Reshaping an antibody interface against an MSS4 homolog

The starting design was an antibody Fv set against the guanine nucleotide exchange factor MSS4 homolog from Gamasina mites. Every structure and outcome described here was computed, and none was measured.

Target sequence: MSTEIVRDGKNKFQIQCPHCSSRILCEQTGAYLKQEMQVPKPDCVEETFETLEEFWKVESLMTFENIGMTKPSPSGVRYLTCCDCERGPLGIFDSPNDTAFVAIARVKNEPDSK

Starting design: VH: EVQLVESGGGLVKPGGSLKLSCTASGFTFRKHAMSWVRQTPEKRLEWVAFIKPKTEKKYYPDTVKGRFTISRDNAENTLYLQMSSLKSEDTAIYYCARANVIGPLYWGLGTTLTVSS VL: DIQMTQSPSSLSASLGGRVTITCKASQDIYNDLAWYQHKPGKGPRLLIHYASKLLPGIPSRFSGSGSGRDYSFSISNLEPEDVATYYCLQVDEGYSFGAGTKLELK

Computed backbone of the complex, before any changes:
């Protein structure tokens, strides 16, 4: 499953917003990471979390084409959103390390459509 | 290489209108948010407008809201700024910029608008 | 709107010296701050993003620091090509630039 979307440890295909297909990352810009992290559930009135295990790790915000972020939560965590349609959360931003983790389950991991 | 080329600046009387254009090349224009930023004669930089790539949602500071309209033609790789009800304080060099979450990354060389009697 | 207060408005310094420019935001901006260099006849050049992160190709003699509302930008070992106007930009809510700092060499 993950080998179908990973090449040389990075995203084989561009990464797109699942809602509006806005491009978030070009090919080969995110490093595959298997690590458990808590990510807020989408479409919930109250902030509730689920554990996700697979991410594209991005070391610099400049790497993104179209990404937005929430303001820090009370715990200091920022969450990734689509810059275009504003939906999410698509992942987590670790502010101290300027590192973003795009949840593989929350994005499209497939070739560019015509 | 990313290139942004602004045009359409000129001299306009107060209350007048003008439309600026910015032609983009070297990247997939339709996939990037775009912005207009101006530099006043006092050398201040001021954000003017922002447009999202796909939804084309538009944002403006209060100083120009209702008077300026940003738009884009993705088929022609062109960004526009329609300005109306121009005031002397709108005199500036207007830059087209490709936006990013970290701030505008790529800028043109600008086009000059002068609003004067 | 977030206001950015940039100081000083101008600086004069010697080759090889060090200068520091500050920006203060009217509210927390969570390190959503960039520093730009602007020379006449050119578009602004992004030097630093997220308060302290240098862009690729920017010399390490440029640096940024700060948090909350208070941010600083420094150039060490000044060179002639550093003559420019420098601006901070907050990108937390819209864009707000500082008023700029003109750097000249003595």

Binder residues carry H: or L: for the heavy or light chain, and unprefixed residues belong to the target. Numbering runs sequentially along each chain and follows no antibody scheme.

CDR-H1 lay against Arg23, Glu65 and Asn66, while CDR-H2 made hydrogen bonds and salt bridges along the loop from Cys83 to Glu86. CDR-H3 rested on the hydrophobic Leu61, Met62 and Ile67. The light chain offered acids to Lys71 and Arg78, and its CDR-L2 covered Met62, Phe93, Ser95 and Asp98. Each mutant was compared with the parent, meaning the best design up to that point.

The first mutant combined H:Pro53 to Gly, L:Tyr50 to Trp and L:Asp92 to Glu, and was a large predicted setback. In CDR-H2, glycine gave up most of the proline's packing on Asp84. The tryptophan in CDR-L2 kept Phe93 and reached Leu61, Met69 and Arg78, but lost the contact with Asp98 and the hydrogen bond to Ser95. The glutamate in CDR-L3 paired with Arg78 as well as Lys71, while H:Lys57 lost its salt bridge to Glu86. A looser loop or an oversized ring could have been responsible, but neither was tested alone. The parent stayed.

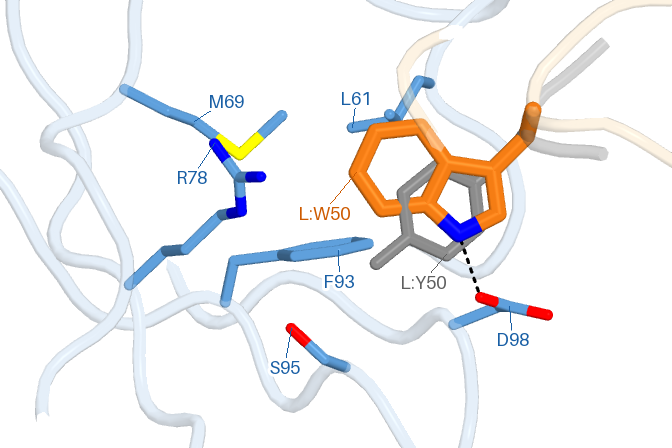
L:Tyr50 to Trp, with the old side chain in gray, the new one in orange, and target residues Leu61, Met69, Arg78, Phe93, Ser95 and Asp98 in blue. The close-ups each come from a single predicted structure, whose polar contacts are dashed; the text counts only contacts that most of the models share.

With H:Pro53 to Ser, H:Ile102 to Leu and L:Asp92 to Tyr, the next mutant was predicted to be a much weaker binder and was discarded. Serine traded packing on Asp84 for a hydrogen bond, and leucine in CDR-H3 still covered Leu61 and Met62. Tyrosine lay against Lys71 but could not replace the salt bridge. H:Lys57 again let go of Glu86, and H:Asn100 lost its hydrogen bond to the Phe64 backbone, so the damage may have been spread across the interface.

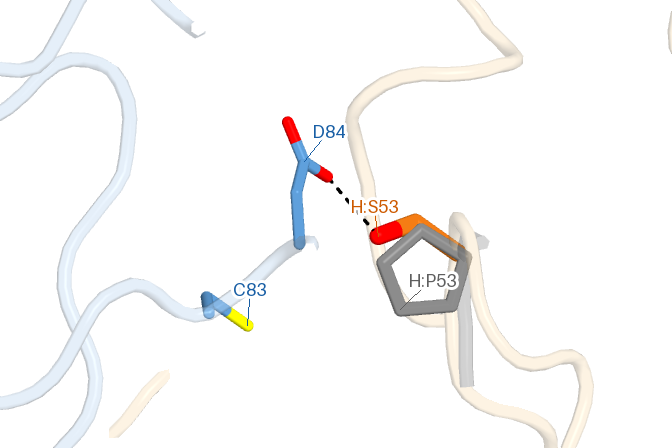
H:Pro53 to Ser near Cys83 and Asp84, with the old binder superimposed on the new pose.

For the binder carrying H:Lys31 to Tyr alone, the modelled association was favored over the parent's. This CDR-H1 lysine had formed a salt bridge with Asp112 and a backbone hydrogen bond to Asn66, but it also pressed a positive charge against Arg23. Tyrosine lost both polar contacts and kept the packing on Arg23. An uncharged ring probably suited the arginine better. This mutant became the parent.

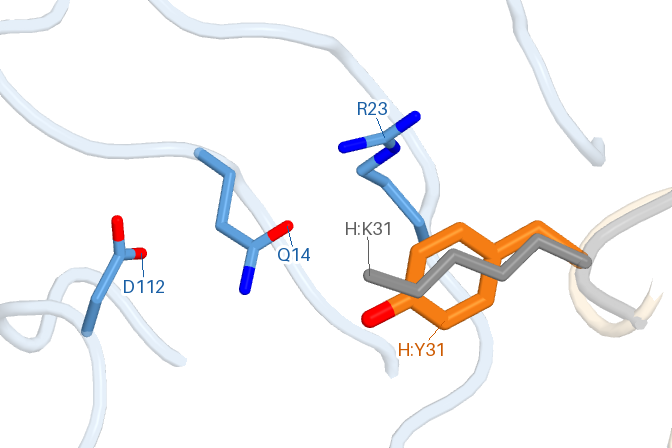
H:Lys31 to Tyr beside Gln14, Arg23 and Asp112.

The variant with H:Thr28 to Glu, H:Val101 to Ile and L:Gly94 to Leu was a keeper, predicted to bind better, and all three edits went forward. In CDR-H1, threonine had only grazed Arg23, whereas glutamate made a salt bridge with it. In CDR-H3, the extra carbon of isoleucine extended the packing from Leu61 and Ile67 to Gly68 and Met69. Neither residue at L:94 in CDR-L3 had a lasting target contact. Elsewhere, H:Tyr31 gained a backbone hydrogen bond to Asn66, and L:Asp92 paired with Arg78. Charge matching and fuller packing were both plausible causes.

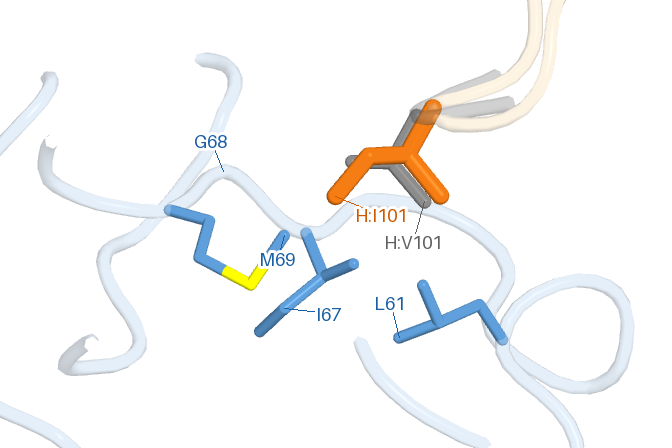
H:Val101 to Ile with Leu61, Ile67, Gly68 and Met69.

Modelling L:Tyr30 to Trp with L:Lys53 to Arg suggested unchanged binding, so the parent was retained. The larger ring in CDR-L1 kept Pro72 and the backbone hydrogen bond to Arg78, though it left Lys71. Arginine in CDR-L2 reproduced the packing and salt bridge that lysine by then made with Asp98. Both edits preserved the kind of side chain, which may explain the tolerance.

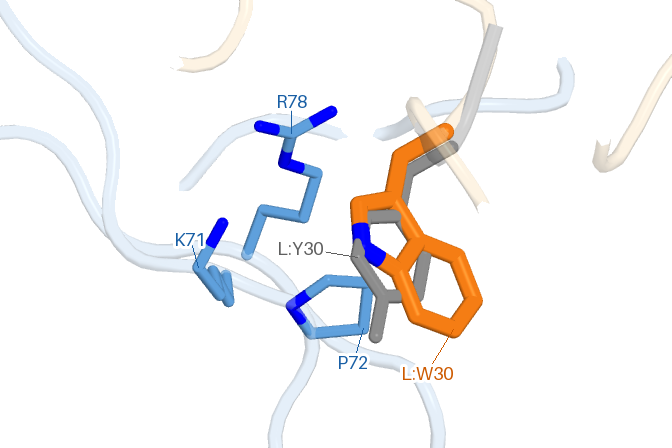
L:Tyr30 to Trp near Lys71, Pro72 and Arg78.

H:Pro53 to Thr together with H:Lys54 to Ile amounted to a neutral change in the prediction and was not adopted. Threonine replaced packing on Asp84 with hydrogen bonds. Isoleucine kept the lysine's backbone hydrogen bond to Asp84 and added packing on Cys20, Ser22 and Asp84. These extra CDR-H2 contacts brought no evident benefit.

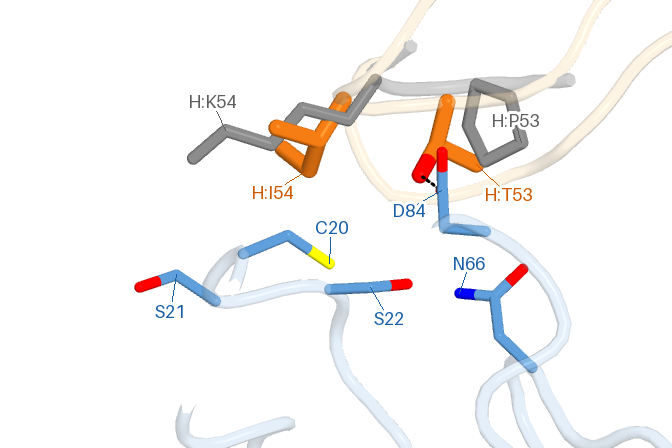
H:Lys54 to Ile and H:Pro53 to Thr with Cys20, Ser21, Ser22, Asn66 and Asp84.

The mutant with H:Tyr31 to Asn, H:Tyr59 to Trp and H:Ile102 to Leu was computed to be a weaker binder, and the parent stood. Asparagine only brushed Arg23 and Asn66, where tyrosine had packed and hydrogen bonded. Tryptophan in CDR-H2, lacking a hydroxyl, lost the hydrogen bond to Glu86, while leucine kept the contacts with Leu61 and Met62. The salt bridges from H:Glu28 to Arg23, L:Lys53 to Asp98 and L:Asp92 to Arg78 also opened. The tyrosine replacements seemed the likelier causes, though neither was isolated.

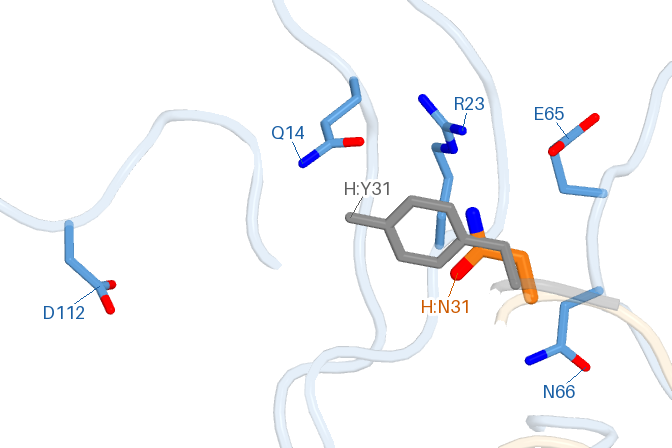
H:Tyr31 to Asn with Gln14, Arg23, Glu65, Asn66 and Asp112.

With H:Glu56 to Gln, the predicted association was on par with the parent's, and the edit was left behind. Neither side chain at this CDR-H2 position held on to the target, so its charge apparently mattered little. The L:Lys53 salt bridge to Asp98 disappeared without evident cost.

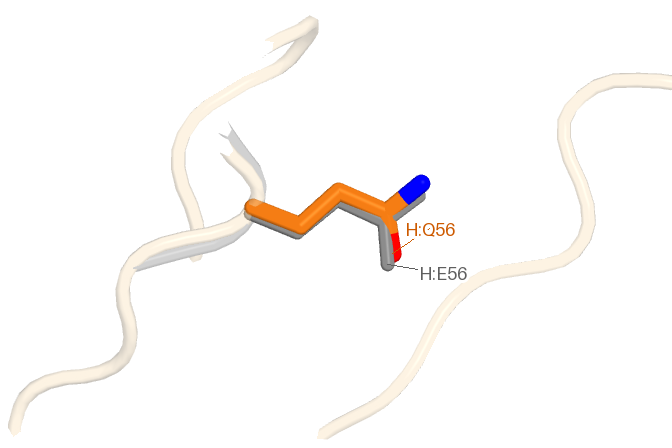
H:Glu56 to Gln, with no target residue close enough to be drawn.

The variant with H:Ala33 to Ile and L:Leu55 to Val was predicted to bind better and became the parent. Alanine in CDR-H1 had skimmed Asn66, and isoleucine only skimmed Asn66 and Cys83. Nearby, however, H:Lys52 packed on Cys83, H:Thr55 packed on Cys85, and H:Lys57 paired with Glu86, so the added bulk may have settled CDR-H2. Valine in CDR-L2 packed on Met62, which the leucine no longer did in the parent. L:Pro56 left Met62, and L:Tyr50 lost its hydrogen bond to Ser95. The credit could not be divided between the edits.

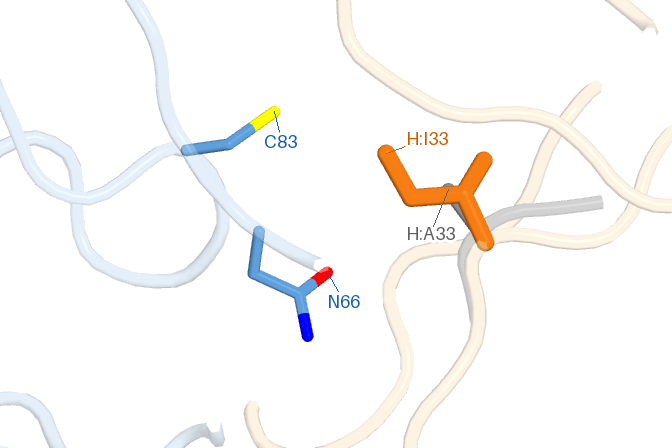
H:Ala33 to Ile near Asn66 and Cys83.

Modelling H:Pro53 to Thr by itself suggested no change in binding, and proline was kept. Threonine exchanged packing on Asp84 for hydrogen bonds to Asp84 and Ser22, while the salt bridges from H:Lys57 to Glu86 and L:Asp92 to Arg78 were lost. Proline therefore seemed dispensable, which cautioned against blaming its removal alone for the earlier setbacks.

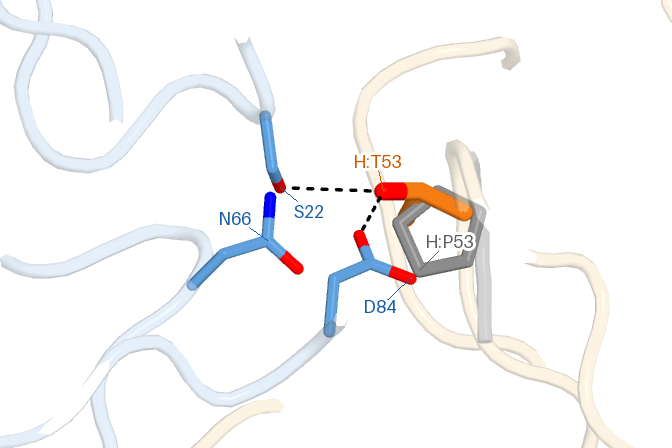
H:Pro53 to Thr with Ser22, Asn66 and Asp84.

L:Tyr30 to Ile, L:His49 to Leu and L:Lys53 to Tyr together were a large predicted setback, and none was kept. Isoleucine held Pro72 but lost Lys71 and the backbone hydrogen bond to Arg78. The framework histidine had packed on Met62, which leucine scarcely reached. Tyrosine lay on Asp98 without a salt bridge. CDR-H3 loosened too, as H:Asn100 lost its hydrogen bonds to the Leu61 and Phe64 backbone and H:Ile102 left Leu61. Weakening several light-chain supports at once may have unseated it.

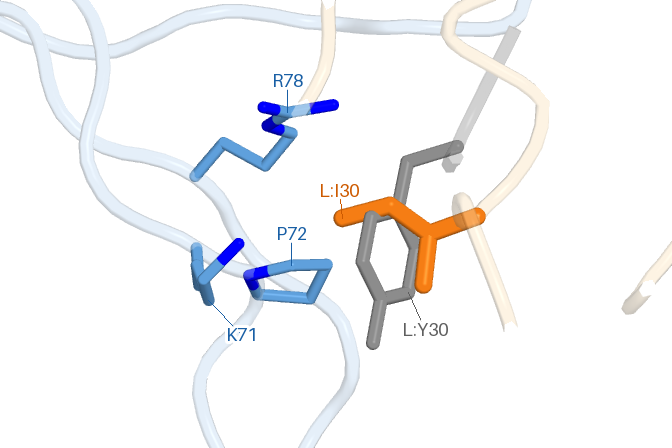
L:Tyr30 to Ile near Lys71, Pro72 and Arg78.

The mutant with H:Tyr31 to Lys and L:Asp92 to Ser was predicted to be an equally effective binder, leaving the parent in place. Lysine again crowded Arg23 and paired with Asp112, which now also lay near the like charge of H:Glu28. Serine gave up the salt bridges to Lys71 and Arg78. The contacts did not explain the lack of a penalty, and the advantage of H:Tyr31 may have depended on its surroundings.

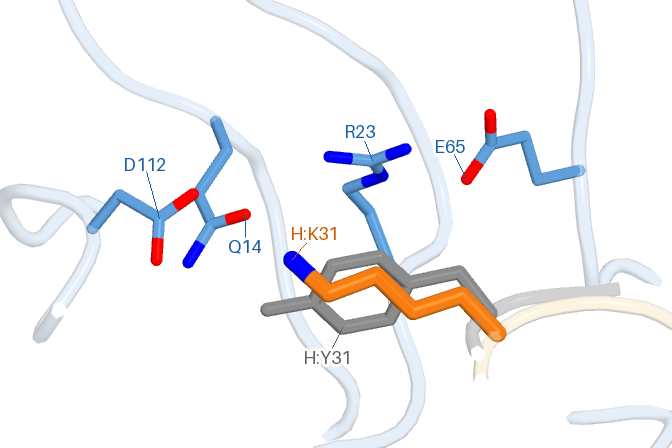
H:Tyr31 to Lys with Gln14, Arg23, Glu65 and Asp112.

For the binder carrying H:Tyr31 to Lys, L:Val55 to Ala and L:Leu94 to Gly, the computed association was disfavored, and the edits were dropped. Lysine made the same trade between Arg23 and Asp112. Alanine largely withdrew from Met62, although L:Leu46 and L:Pro56 moved in, and position L:94 stayed clear of the target. Hydrogen bonds from H:His32 to Glu65 and H:Asn100 to Leu61 were lost, as was the L:Asp92 pairing with Arg78. Since lysine had just been tolerated, the smaller light-chain residues probably contributed.

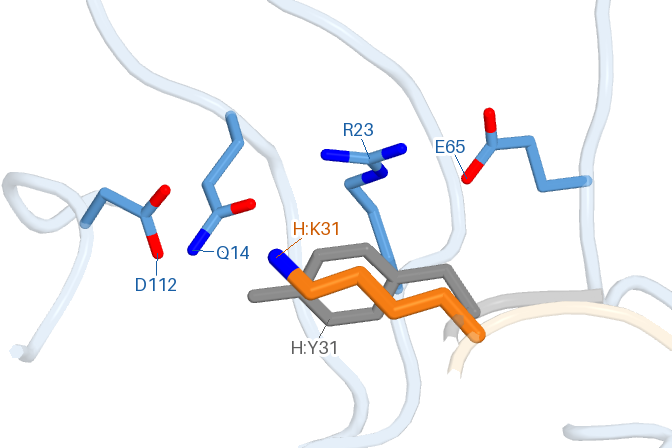
H:Tyr31 to Lys among Gln14, Arg23, Glu65 and Asp112.

The variant with H:Lys54 to Leu and L:Val55 to Leu gave no predicted gain or loss and was set aside. H:Leu54 kept the packing on Ser22 and the backbone hydrogen bond to Asp84, but no longer packed on Asp84. L:Leu55 and L:His49 left Met62, while L:Pro56 returned to it. This hinted that H:Ile33 had mattered more than the valine in their shared improvement.

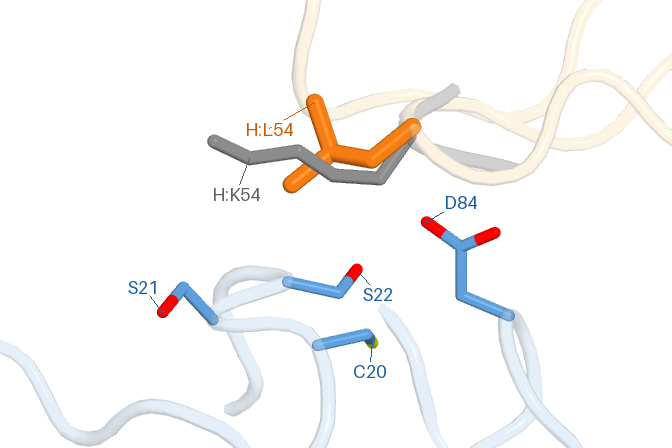
H:Lys54 to Leu with Cys20, Ser21, Ser22 and Asp84.

Modelling H:Lys54 to Met with H:Ile102 to Ala suggested unchanged binding, and the parent remained. Methionine kept the lysine's contacts and spread onto Cys20 and Ser21. Alanine surrendered Leu61 and most of Met62, and H:Asn100 lost its hydrogen bonds to the target backbone. L:Leu46 packed on Met62 and H:Tyr31 hydrogen bonded to Gln14, so gains may have offset losses.

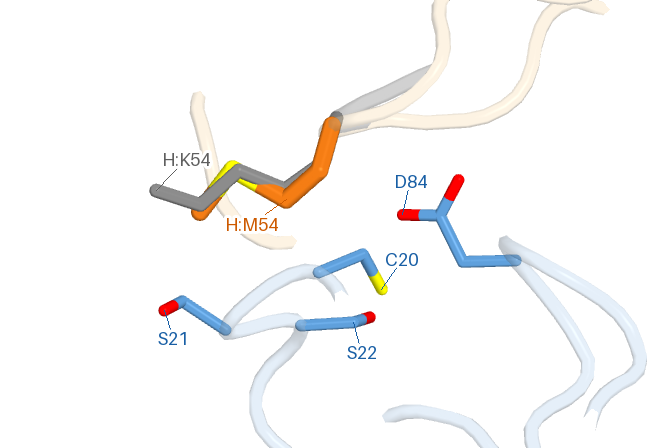
H:Lys54 to Met with Cys20, Ser21, Ser22 and Asp84.

The best design overall carried H:Thr28 to Glu, H:Lys31 to Tyr, H:Ala33 to Ile, H:Val101 to Ile, L:Leu55 to Val and L:Gly94 to Leu. It was predicted to bind far better than the start, with a confidently modelled interface.

Final design: VH: EVQLVESGGGLVKPGGSLKLSCTASGFEFRYHIMSWVRQTPEKRLEWVAFIKPKTEKKYYPDTVKGRFTISRDNAENTLYLQMSSLKSEDTAIYYCARANIIGPLYWGLGTTLTVSS VL: DIQMTQSPSSLSASLGGRVTITCKASQDIYNDLAWYQHKPGKGPRLLIHYASKLVPGIPSRFSGSGSGRDYSFSISNLEPEDVATYYCLQVDELYSFGAGTKLELK

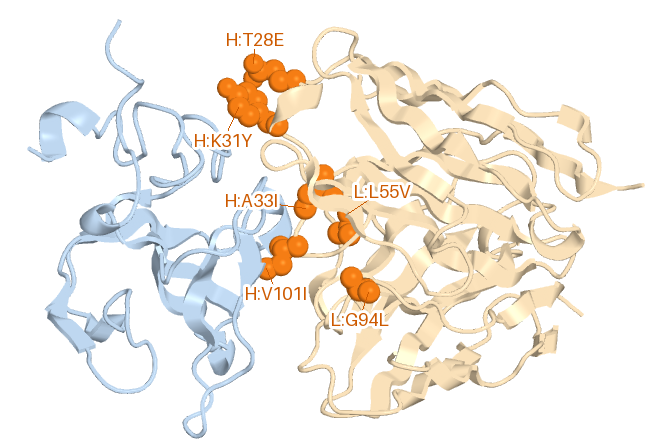
The whole final complex, with the target in pale blue, the binder in pale orange, and side chains that differ from the start as orange spheres.

The predictions favored meeting Arg23 with an acid at H:28 and an uncharged aromatic at H:31, the only edit that helped in isolation. They favored isoleucine at H:101 over Leu61 and Ile67 to Met69, bulk at H:33, and hydrophobic cover for Met62, which several residues could supply. The loop from Cys83 to Glu86 was held by H:Lys52, H:Thr55, H:Lys57 and H:Tyr59, consistent with a preference for positive charges and hydroxyls. On the light chain, the best design kept aromatics at L:30 and L:50, a base at L:53 for Asp98, and acids facing Lys71 and Arg78, although L:Asp92 could be spared in one mutant.

Extra contacts from H:53 and H:54 brought no predicted gain, nor did removing the charge at H:56. The combinations to avoid, on these predictions, were those that stripped several supports at once, particularly the tyrosine contacts at Arg23 and Glu86 or the light chain's hold on Arg78, Met62 and Asp98.